Engineer: A tryptophan sits on one helix of this site, with a lysine and several glutamates on another. The target is ribosomal RNA methyltransferase RrmJ/FtsJ from an unclassified Desulfotomaculum, possibly just one domain.

Target sequence: MINIFLDDLREPPEDFVLVKTVEECIEKLKNNQVDILSLDYDLGNGQLTGYDLVKWLVSNHLYPNVIILHSMSRSGRESMLALLEANKPGRVRVLNRGRVY

Starting antibody Fv: VH: DVQLQESGPSLVKPSQTLSLTCSVTGDSITNGLWSWIRKFPGNRLEYMGYVRSSENSKYNPSLKSRISITRDTSKNQYYLDLNSVTTEDTATYYCANGALDYWGQGTLVTVSA VL: DIVLTQSPATLSVTPGNSVSLSCRASQSDIFMVHWYQQKSHESPRLLIKYASRRASGIPSRFRGRGRGTRFRLSINSVETEDFGMYFCQQSQNLLATFGGGTKLEIK

Predicted structure:
């Protein structure tokens, strides 16, 4: 089981695998059992966003155990949170780091 | 690296059930998705479906009433059952991992009276 | 279902020349498109992932491009080992689909 940190700029926390794009994140999700997925919203110019990843998770019913929304974008976090809370199974926990504390 | 190998009969009679095994080494089948694909005469590929740990299998709608994909984590194996076969099910059957970057060698199954 | 339509069905080419293969998706905003090569009596081999990223060990003469509904695989200076079948595949949905294939054959 692995933990994934989706971010184009920041270094990952200890024991997290860094991916910088939605496509790389999806590849990891398809080939691994994922415990924690920590998401940024803005992944750089011309790239898909963390919201695009959340849409993909919802449409394919492929969830980690825990999703952390670590983006500094308030509107990005709110969009991702709303979509996840409307669709996720009850076993999946979502933590909004910018709002939970 | 992940290795996958298909096993099972090479000849099945019409109306019978085609049953295949995929044996996986180099990874646990609890990690991610595990797939079955077939290639028909004429080189058309069809994705048949997948199994994943702790959740239901998903199947190609064209096969939905006839197909079952199951697993045995203690043997690190997963299985294909295709019911009520016809000659149109004659194909080479492959197992593959979730990202479809590791494939078995394939096994030809002929459906013939 | 996302339908992938490949064209042409067959390409005849003299080694050393370049070719381009087409894959068109029935749905817009597709970003999880991949390309496979399959030679006779072999399993499919992943060439290109995410439309444009070469898989490990794939020669640079293979290039992919595209986004949305239109995807292309280019093979620059075709070598004799390149003849065989080429398939596009989508994983936008976990239930993948494949294109009908393009046969690359010697002219």
């Amino acid at each position: 089981m692995i933990n994934i940190f989706l971010d184009d700029l920041r270094e990952p926390p200890e024991d997290f695998v860094l991916v910088k794009t939605v496509e790389e994140c999806i590849e990891k999700l398809k080939n691994n059992q994922v415990d924690i997925l920590s998401l940024d919203y803005d992944l750089g110019n011309g790239q898909l966003t963390g919201y695009d990843l959340v849409k993909w998770l919802v449409s394919n019913h492929l969830y980690p155990n825990v999703i952390i929304l670590h983006s500094m974008s308030r509107s990005g976090r709110e969009s991702m949170l709303a979509l996840l809370e409307a669709n996720k199974p009850g076993r999946v926990r979502v933590l909004n780091r910018g709002r939970v504390y | 690296d992940v290795q996958l190998q298909e096993s099972g009969p090479s000849l099945v009679k019409p109306s019978q059930t085609l049953s295949l095994t995929c044996s996986v080494t180099g990874d646990s089948i609890t990690n991610g998705l595990w797939s079955w694909i077939r290639k028909f005469p004429g080189n058309r590929l069809e994705y048949m479906g997948y199994v994943r740990s702790s959740e239901n299998s998903k199947y190609n709608p064209s096969l939905k009433s006839r197909i079952s994909i199951t697993r045995d984590t203690s043997k690190n194996q997963y299985y294909l059952d295709l019911n009520s076969v016809t000659t149109e099910d004659t194909a080479t059957y492959y197992c593959a991992n979730g990202a479809l970057d590791y494939w078995g060698q394939g096994t030809l199954v002929t459906v013939s009276a | 279902d996302i339908v992938l339509t490949q064209s042409p069905a067959t390409l005849s080419v003299t080694p050393g020349n370049s070719v381009s293969l087409s894959c068109r998706a029935s749905q817009s905003d597709i970003f999880m498109v991949h390309w496979y090569q399959q030679k006779s009596h072999e399993s499919p081999r992943l060439l290109i992932k995410y439309a444009s990223r070469r898989a490990s060990g794939i020669p640079s003469r293979f290039r992919g491009r595209g986004r949305g509904t239109r995807f292309r695989l280019s093979i620059n200076s075709v070598e004799t080992e390149d003849f065989g079948m080429y398939f596009c595949q989508q994983s936008q949905n976990l239930l993948a689909t494949f294109g009908g294939g393009t046969k690359l054959e010697i002219k």

Analyst: Every structure and outcome here is a computed prediction, not an assay result. Numbering runs sequentially along each chain. Initially, the light chain meets the target's Trp56 and glutamates, and both chains touch its Lys30.

Engineer: What does light M32L, in CDR-L1, do?

Analyst: It is predicted to boost binding and becomes the current lead. Methionine packs against target Glu23 and Ile26, whereas leucine meets Ile26 and Trp56, plausibly a better setting for a hydrophobic side chain.

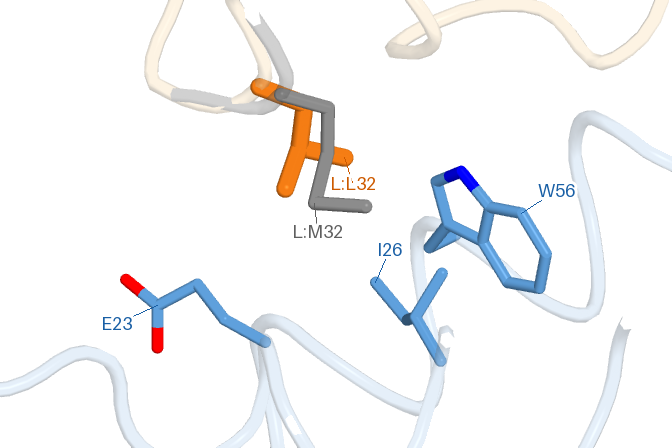
Light M32L near target Glu23, Ile26 and Trp56, with the old side chain gray, the new one orange and target residues blue. The close-ups each come from a single predicted structure, whose polar contacts are dashed; the description keeps to bonds found in a majority of the models.

Engineer: And heavy G98R + light L32F, in CDR-H3 and CDR-L1?

Analyst: The predicted effect is strongly negative. Heavy Gly98 only grazes target Lys30 and Asn31, while light Leu32 rests against Ile26 and Trp56. Both replacements add bulk, but the variant has no reliable pose, so crowding is only a guess.

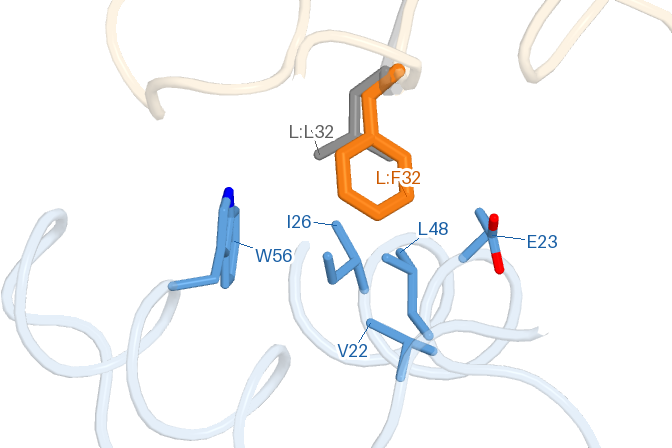
Light L32F, overlaid on the earlier pose, near target Ile26 and Trp56.

Engineer: What about heavy L33F + light L32F, adding a CDR-H1 change?

Analyst: That comes out far behind in the prediction. Heavy Phe33 keeps leucine's packing and backbone hydrogen bond with target Lys30. Light Phe32 trades target Ile26 and Trp56 for Glu23 and Leu48, and heavy Arg52 loses a hydrogen bond to the target's His61 backbone. Either ring might disturb the fit.

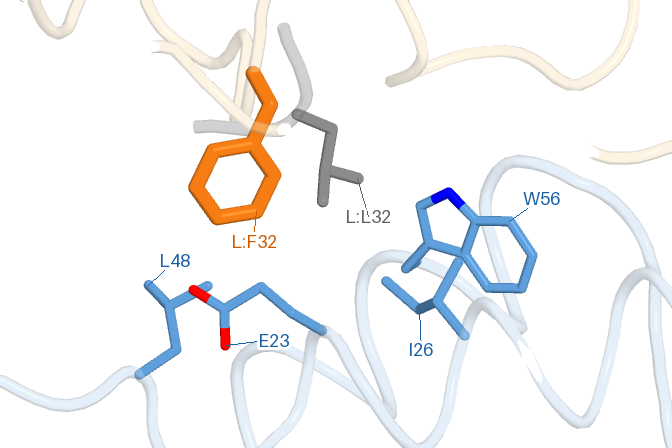
Light L32F with target Glu23, Ile26, Leu48 and Trp56.

Engineer: How does heavy L33Y + light F31L fare?

Analyst: It is predicted to diminish binding sharply. Heavy Tyr33 still holds target Lys30, but in CDR-L1 the smaller light Leu31 loses phenylalanine's contact with target Leu48. Heavy Arg52's bond to His61 disappears again. Lost hydrophobic packing may contribute, though neither change is isolated.

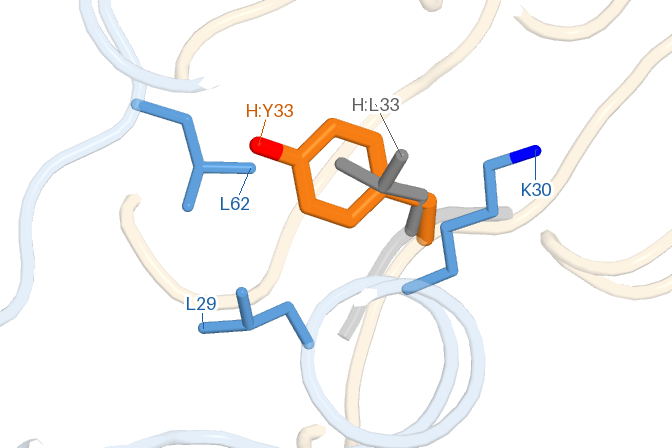
Heavy L33Y beside target Leu29, Lys30 and Leu62.

Engineer: Take heavy S53T + D101L, in CDR-H2 and CDR-H3.

Analyst: The predicted effect is negative. Heavy Ser53 brushes target Gln33, and heavy Asp101 sits near the like-charged target Glu27. Neither replacement makes steady contact, while light Tyr50 gains packing against Glu27. Removing repulsion would ordinarily help, so the contacts leave this unexplained.

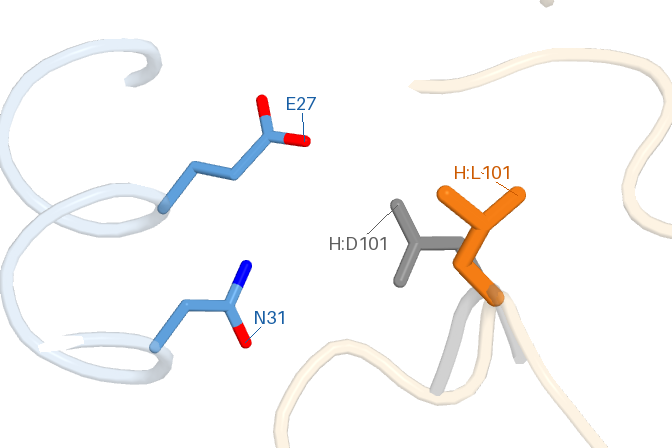
Heavy D101L near target Glu27 and Asn31.

Engineer: And heavy G98L + light Y50H, the latter in CDR-L2?

Analyst: The pair falls far behind in the prediction, with no dependable pose. In the current lead, light Tyr50 lies against target Glu23 and hydrogen-bonds to its backbone. Histidine may not reproduce that fit, or leucine may need room that heavy Gly98 does not.

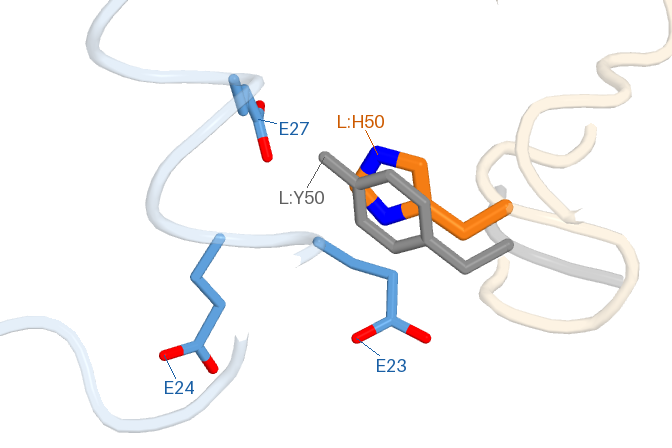
Light Y50H with target Glu23, Glu24 and Glu27.

Engineer: What happens with heavy G32I alone, in CDR-H1?

Analyst: Binding is predicted to diminish greatly. Glycine skims target Lys30 through Gln33, while isoleucine presses against Lys30, Asn31 and Asn32. Light Tyr50 gains packing on Glu27, but heavy Arg52 loses its His61 bond. A branched hydrophobic group probably suits this close, polar stretch poorly.

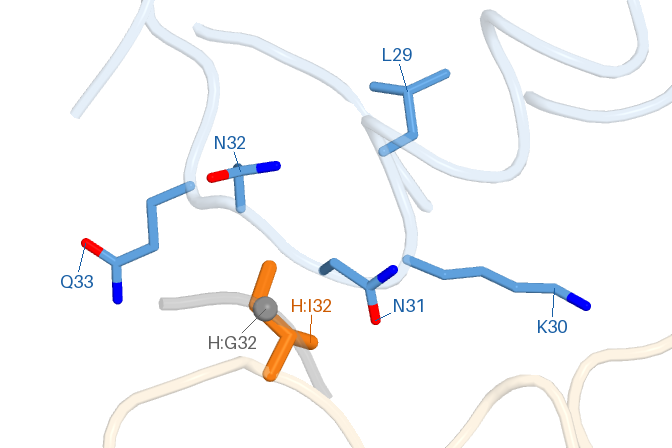
Heavy G32I alongside target Leu29 through Gln33.

Engineer: What of heavy L33S + light Q92I, the latter in CDR-L3?

Analyst: Its predicted effect is large and negative, and the pose is uncertain. In the current lead, heavy Leu33 packs against target Lys30, and light Gln92 makes backbone hydrogen bonds with target Trp56 and Asn60. Serine offers less packing surface, and isoleucine could distort the loop.

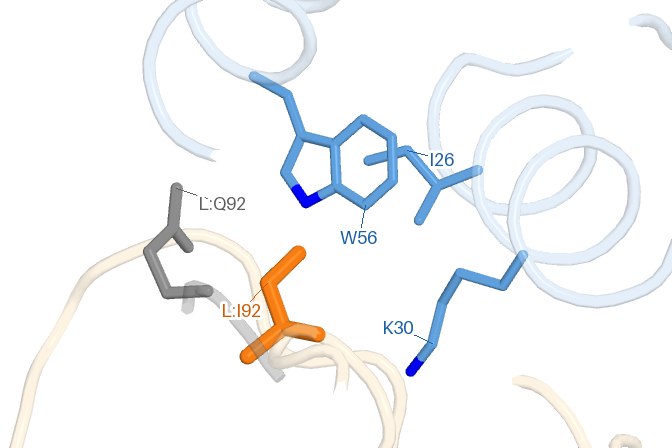
Light Q92I near target Ile26, Lys30 and Trp56.

Engineer: Consider light F31N + L94N, in CDR-L1 and CDR-L3.

Analyst: This comes out far behind in the prediction, without a trustworthy pose. Light Phe31 covers target Leu48, and light Leu94 nestles among target Lys30, Trp56, Asn60 and Leu62. Polar amides are probably poor substitutes on these largely hydrophobic surfaces.

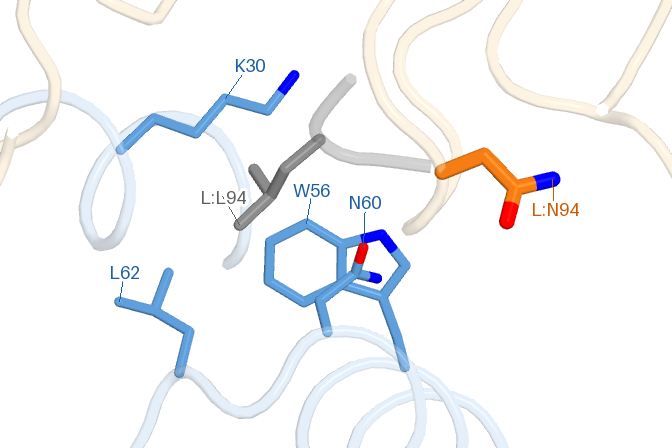
Light L94N, overlaid on the earlier pose, among target Lys30, Trp56, Asn60 and Leu62.

Engineer: How about heavy Y50L + light L32K, in CDR-H2 and CDR-L1?

Analyst: They are predicted to diminish binding severely, and no convincing pose emerges. Heavy Tyr50 hardly touches target Asn60, though it might support nearby loops. Lysine would put a charge where light Leu32 meets target Ile26 and Trp56, which could be costly.

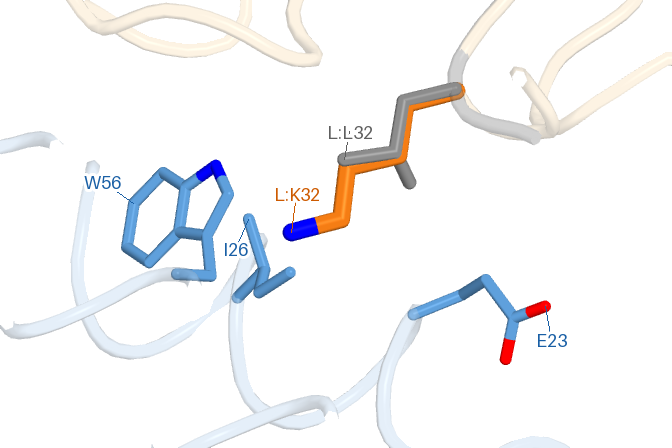
Light L32K, overlaid on the earlier pose, near target Glu23, Ile26 and Trp56.

Engineer: And heavy A99S + light Y50F, in CDR-H3 and CDR-L2?

Analyst: The pair comes out ahead in the prediction, and both join the current lead. Heavy Ser99 keeps alanine's backbone hydrogen bond to target Asn31 and adds another through its hydroxyl. Light Phe50 gives up tyrosine's bond to the target's Glu23 backbone but packs against both Glu23 and Glu27. Either change could account for the gain.

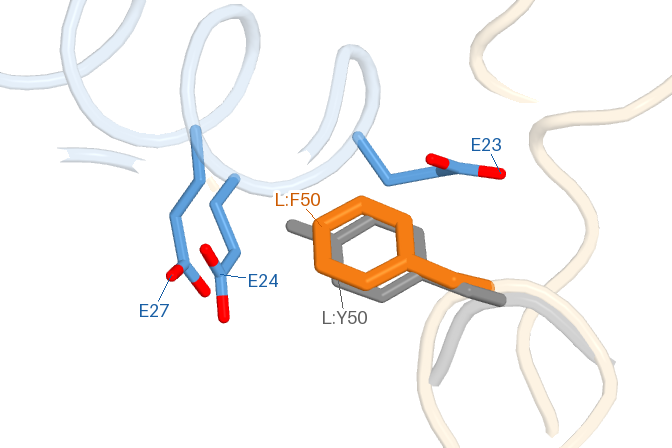
Light Y50F with target Glu23, Glu24 and Glu27.

Engineer: What does heavy R52N + light L32G do, in CDR-H2 and CDR-L1?

Analyst: The predicted effect is positive, so the current lead takes both. Heavy Asn52 only grazes target Leu62, where arginine packs, and light Gly32 gives up leucine's contacts. Light Ser91 also loses its hydrogen bond to target Lys30. However, light Phe31 gains packing against target Trp56, and light Lys49 against Glu27. Smaller residues may let their neighbors settle closer, which also suggests heavy Arg52's bond is dispensable.

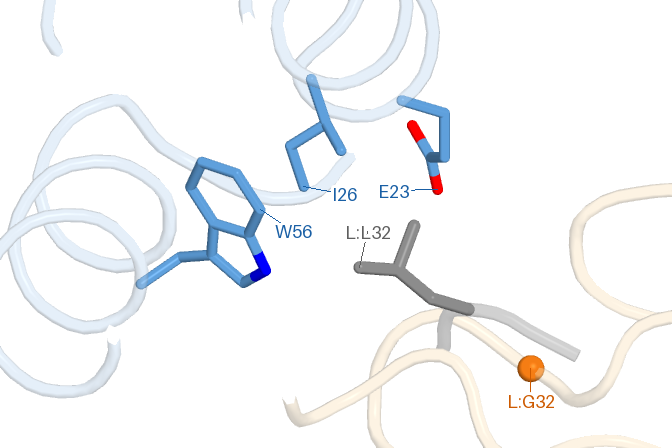
Light L32G near target Glu23, Ile26 and Trp56.

Engineer: And heavy E55R, in CDR-H2?

Analyst: It comes out about level in the prediction and is not kept. Neither side chain steadily contacts the target, which probably explains why reversing the charge matters so little.

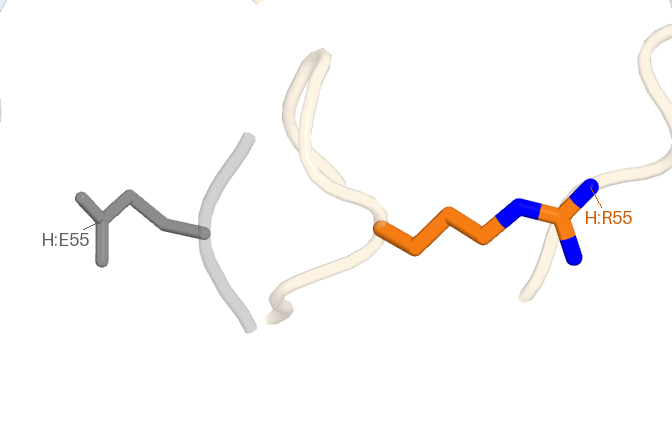
Heavy E55R, with the old binder overlaid on the new pose and no target residue close enough to draw.

Engineer: What about light F31K + F50Y?

Analyst: That is predicted to diminish binding substantially. Light Lys31 keeps target Ile26 and Leu48 but loses phenylalanine's contacts with Val22 and Trp56. Light Tyr50 retains its packing and hydrogen-bonds to target Glu27, as does heavy Ser99. Since earlier leads carry that tyrosine, replacing the ring with a charge is the likelier cause.

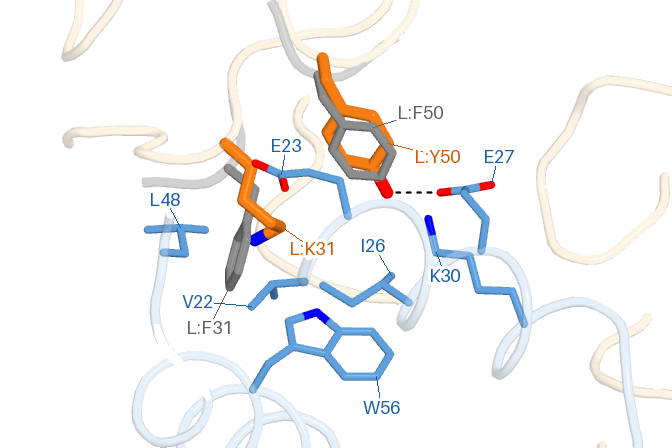
Light F31K + F50Y with target Val22, Glu23, Ile26, Glu27, Leu48 and Trp56.

Engineer: And heavy G32D + light L94I?

Analyst: The predicted effect is strongly negative, with no reliable pose. Aspartate adds size and charge where heavy Gly32 skims the target. Isoleucine branches nearer the backbone than light Leu94 and may fit less well between target Lys30, Trp56 and Leu62. Their shares cannot be separated.

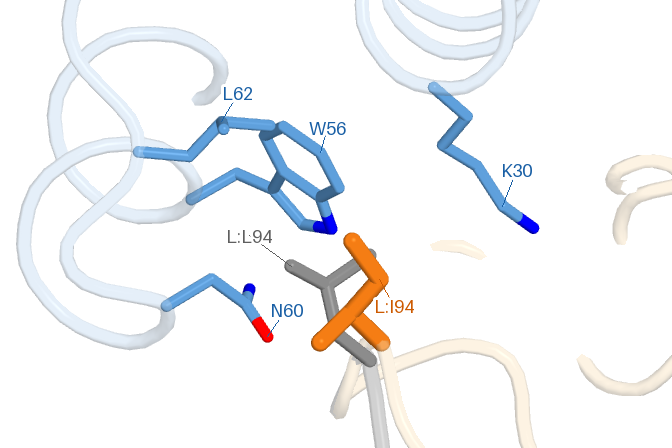
Light L94I among target Lys30, Trp56, Asn60 and Leu62.

Engineer: Which design is best overall?

Analyst: The one carrying heavy R52N + A99S and light M32G + Y50F. It comes out far ahead of the start in the prediction, with a confidently modelled interface.

Final sequences: VH: DVQLQESGPSLVKPSQTLSLTCSVTGDSITNGLWSWIRKFPGNRLEYMGYVNSSENSKYNPSLKSRISITRDTSKNQYYLDLNSVTTEDTATYYCANGSLDYWGQGTLVTVSA VL: DIVLTQSPATLSVTPGNSVSLSCRASQSDIFGVHWYQQKSHESPRLLIKFASRRASGIPSRFRGRGRGTRFRLSINSVETEDFGMYFCQQSQNLLATFGGGTKLEIK

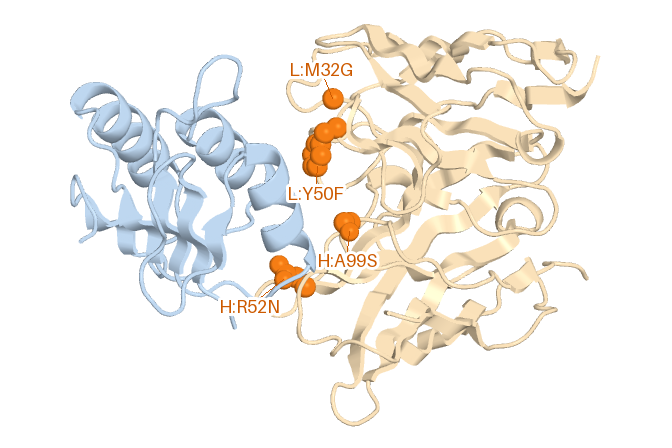
The final complex, with the target pale blue, the binder pale orange and side chains that differ from the start as orange spheres.

Engineer: What does this target want from a binder?

Analyst: The predictions favor hydrophobic cover around target Trp56. That means an aromatic light Phe31, which also meets Val22, Ile26 and Leu48, and a leucine at light 94, reaching Lys30 and Leu62. Light Phe50 lies across target Glu23 and Glu27, with the positive light Lys49 forming a salt bridge to Glu27. Heavy Leu33 holds target Lys30, a small polar heavy Ser99 bonds to Asn31, and light Gln92's backbone engages Trp56 and Asn60.

They also favor glycine at heavy 32 and 98 and room at light 32. They disfavor polar replacements at light 31 or 94, rings at heavy 33, and a ring or positive charge at light 32. Of these cautions, only bulk at heavy 32 is isolated by a single change, so the rest remain inferences from pairs.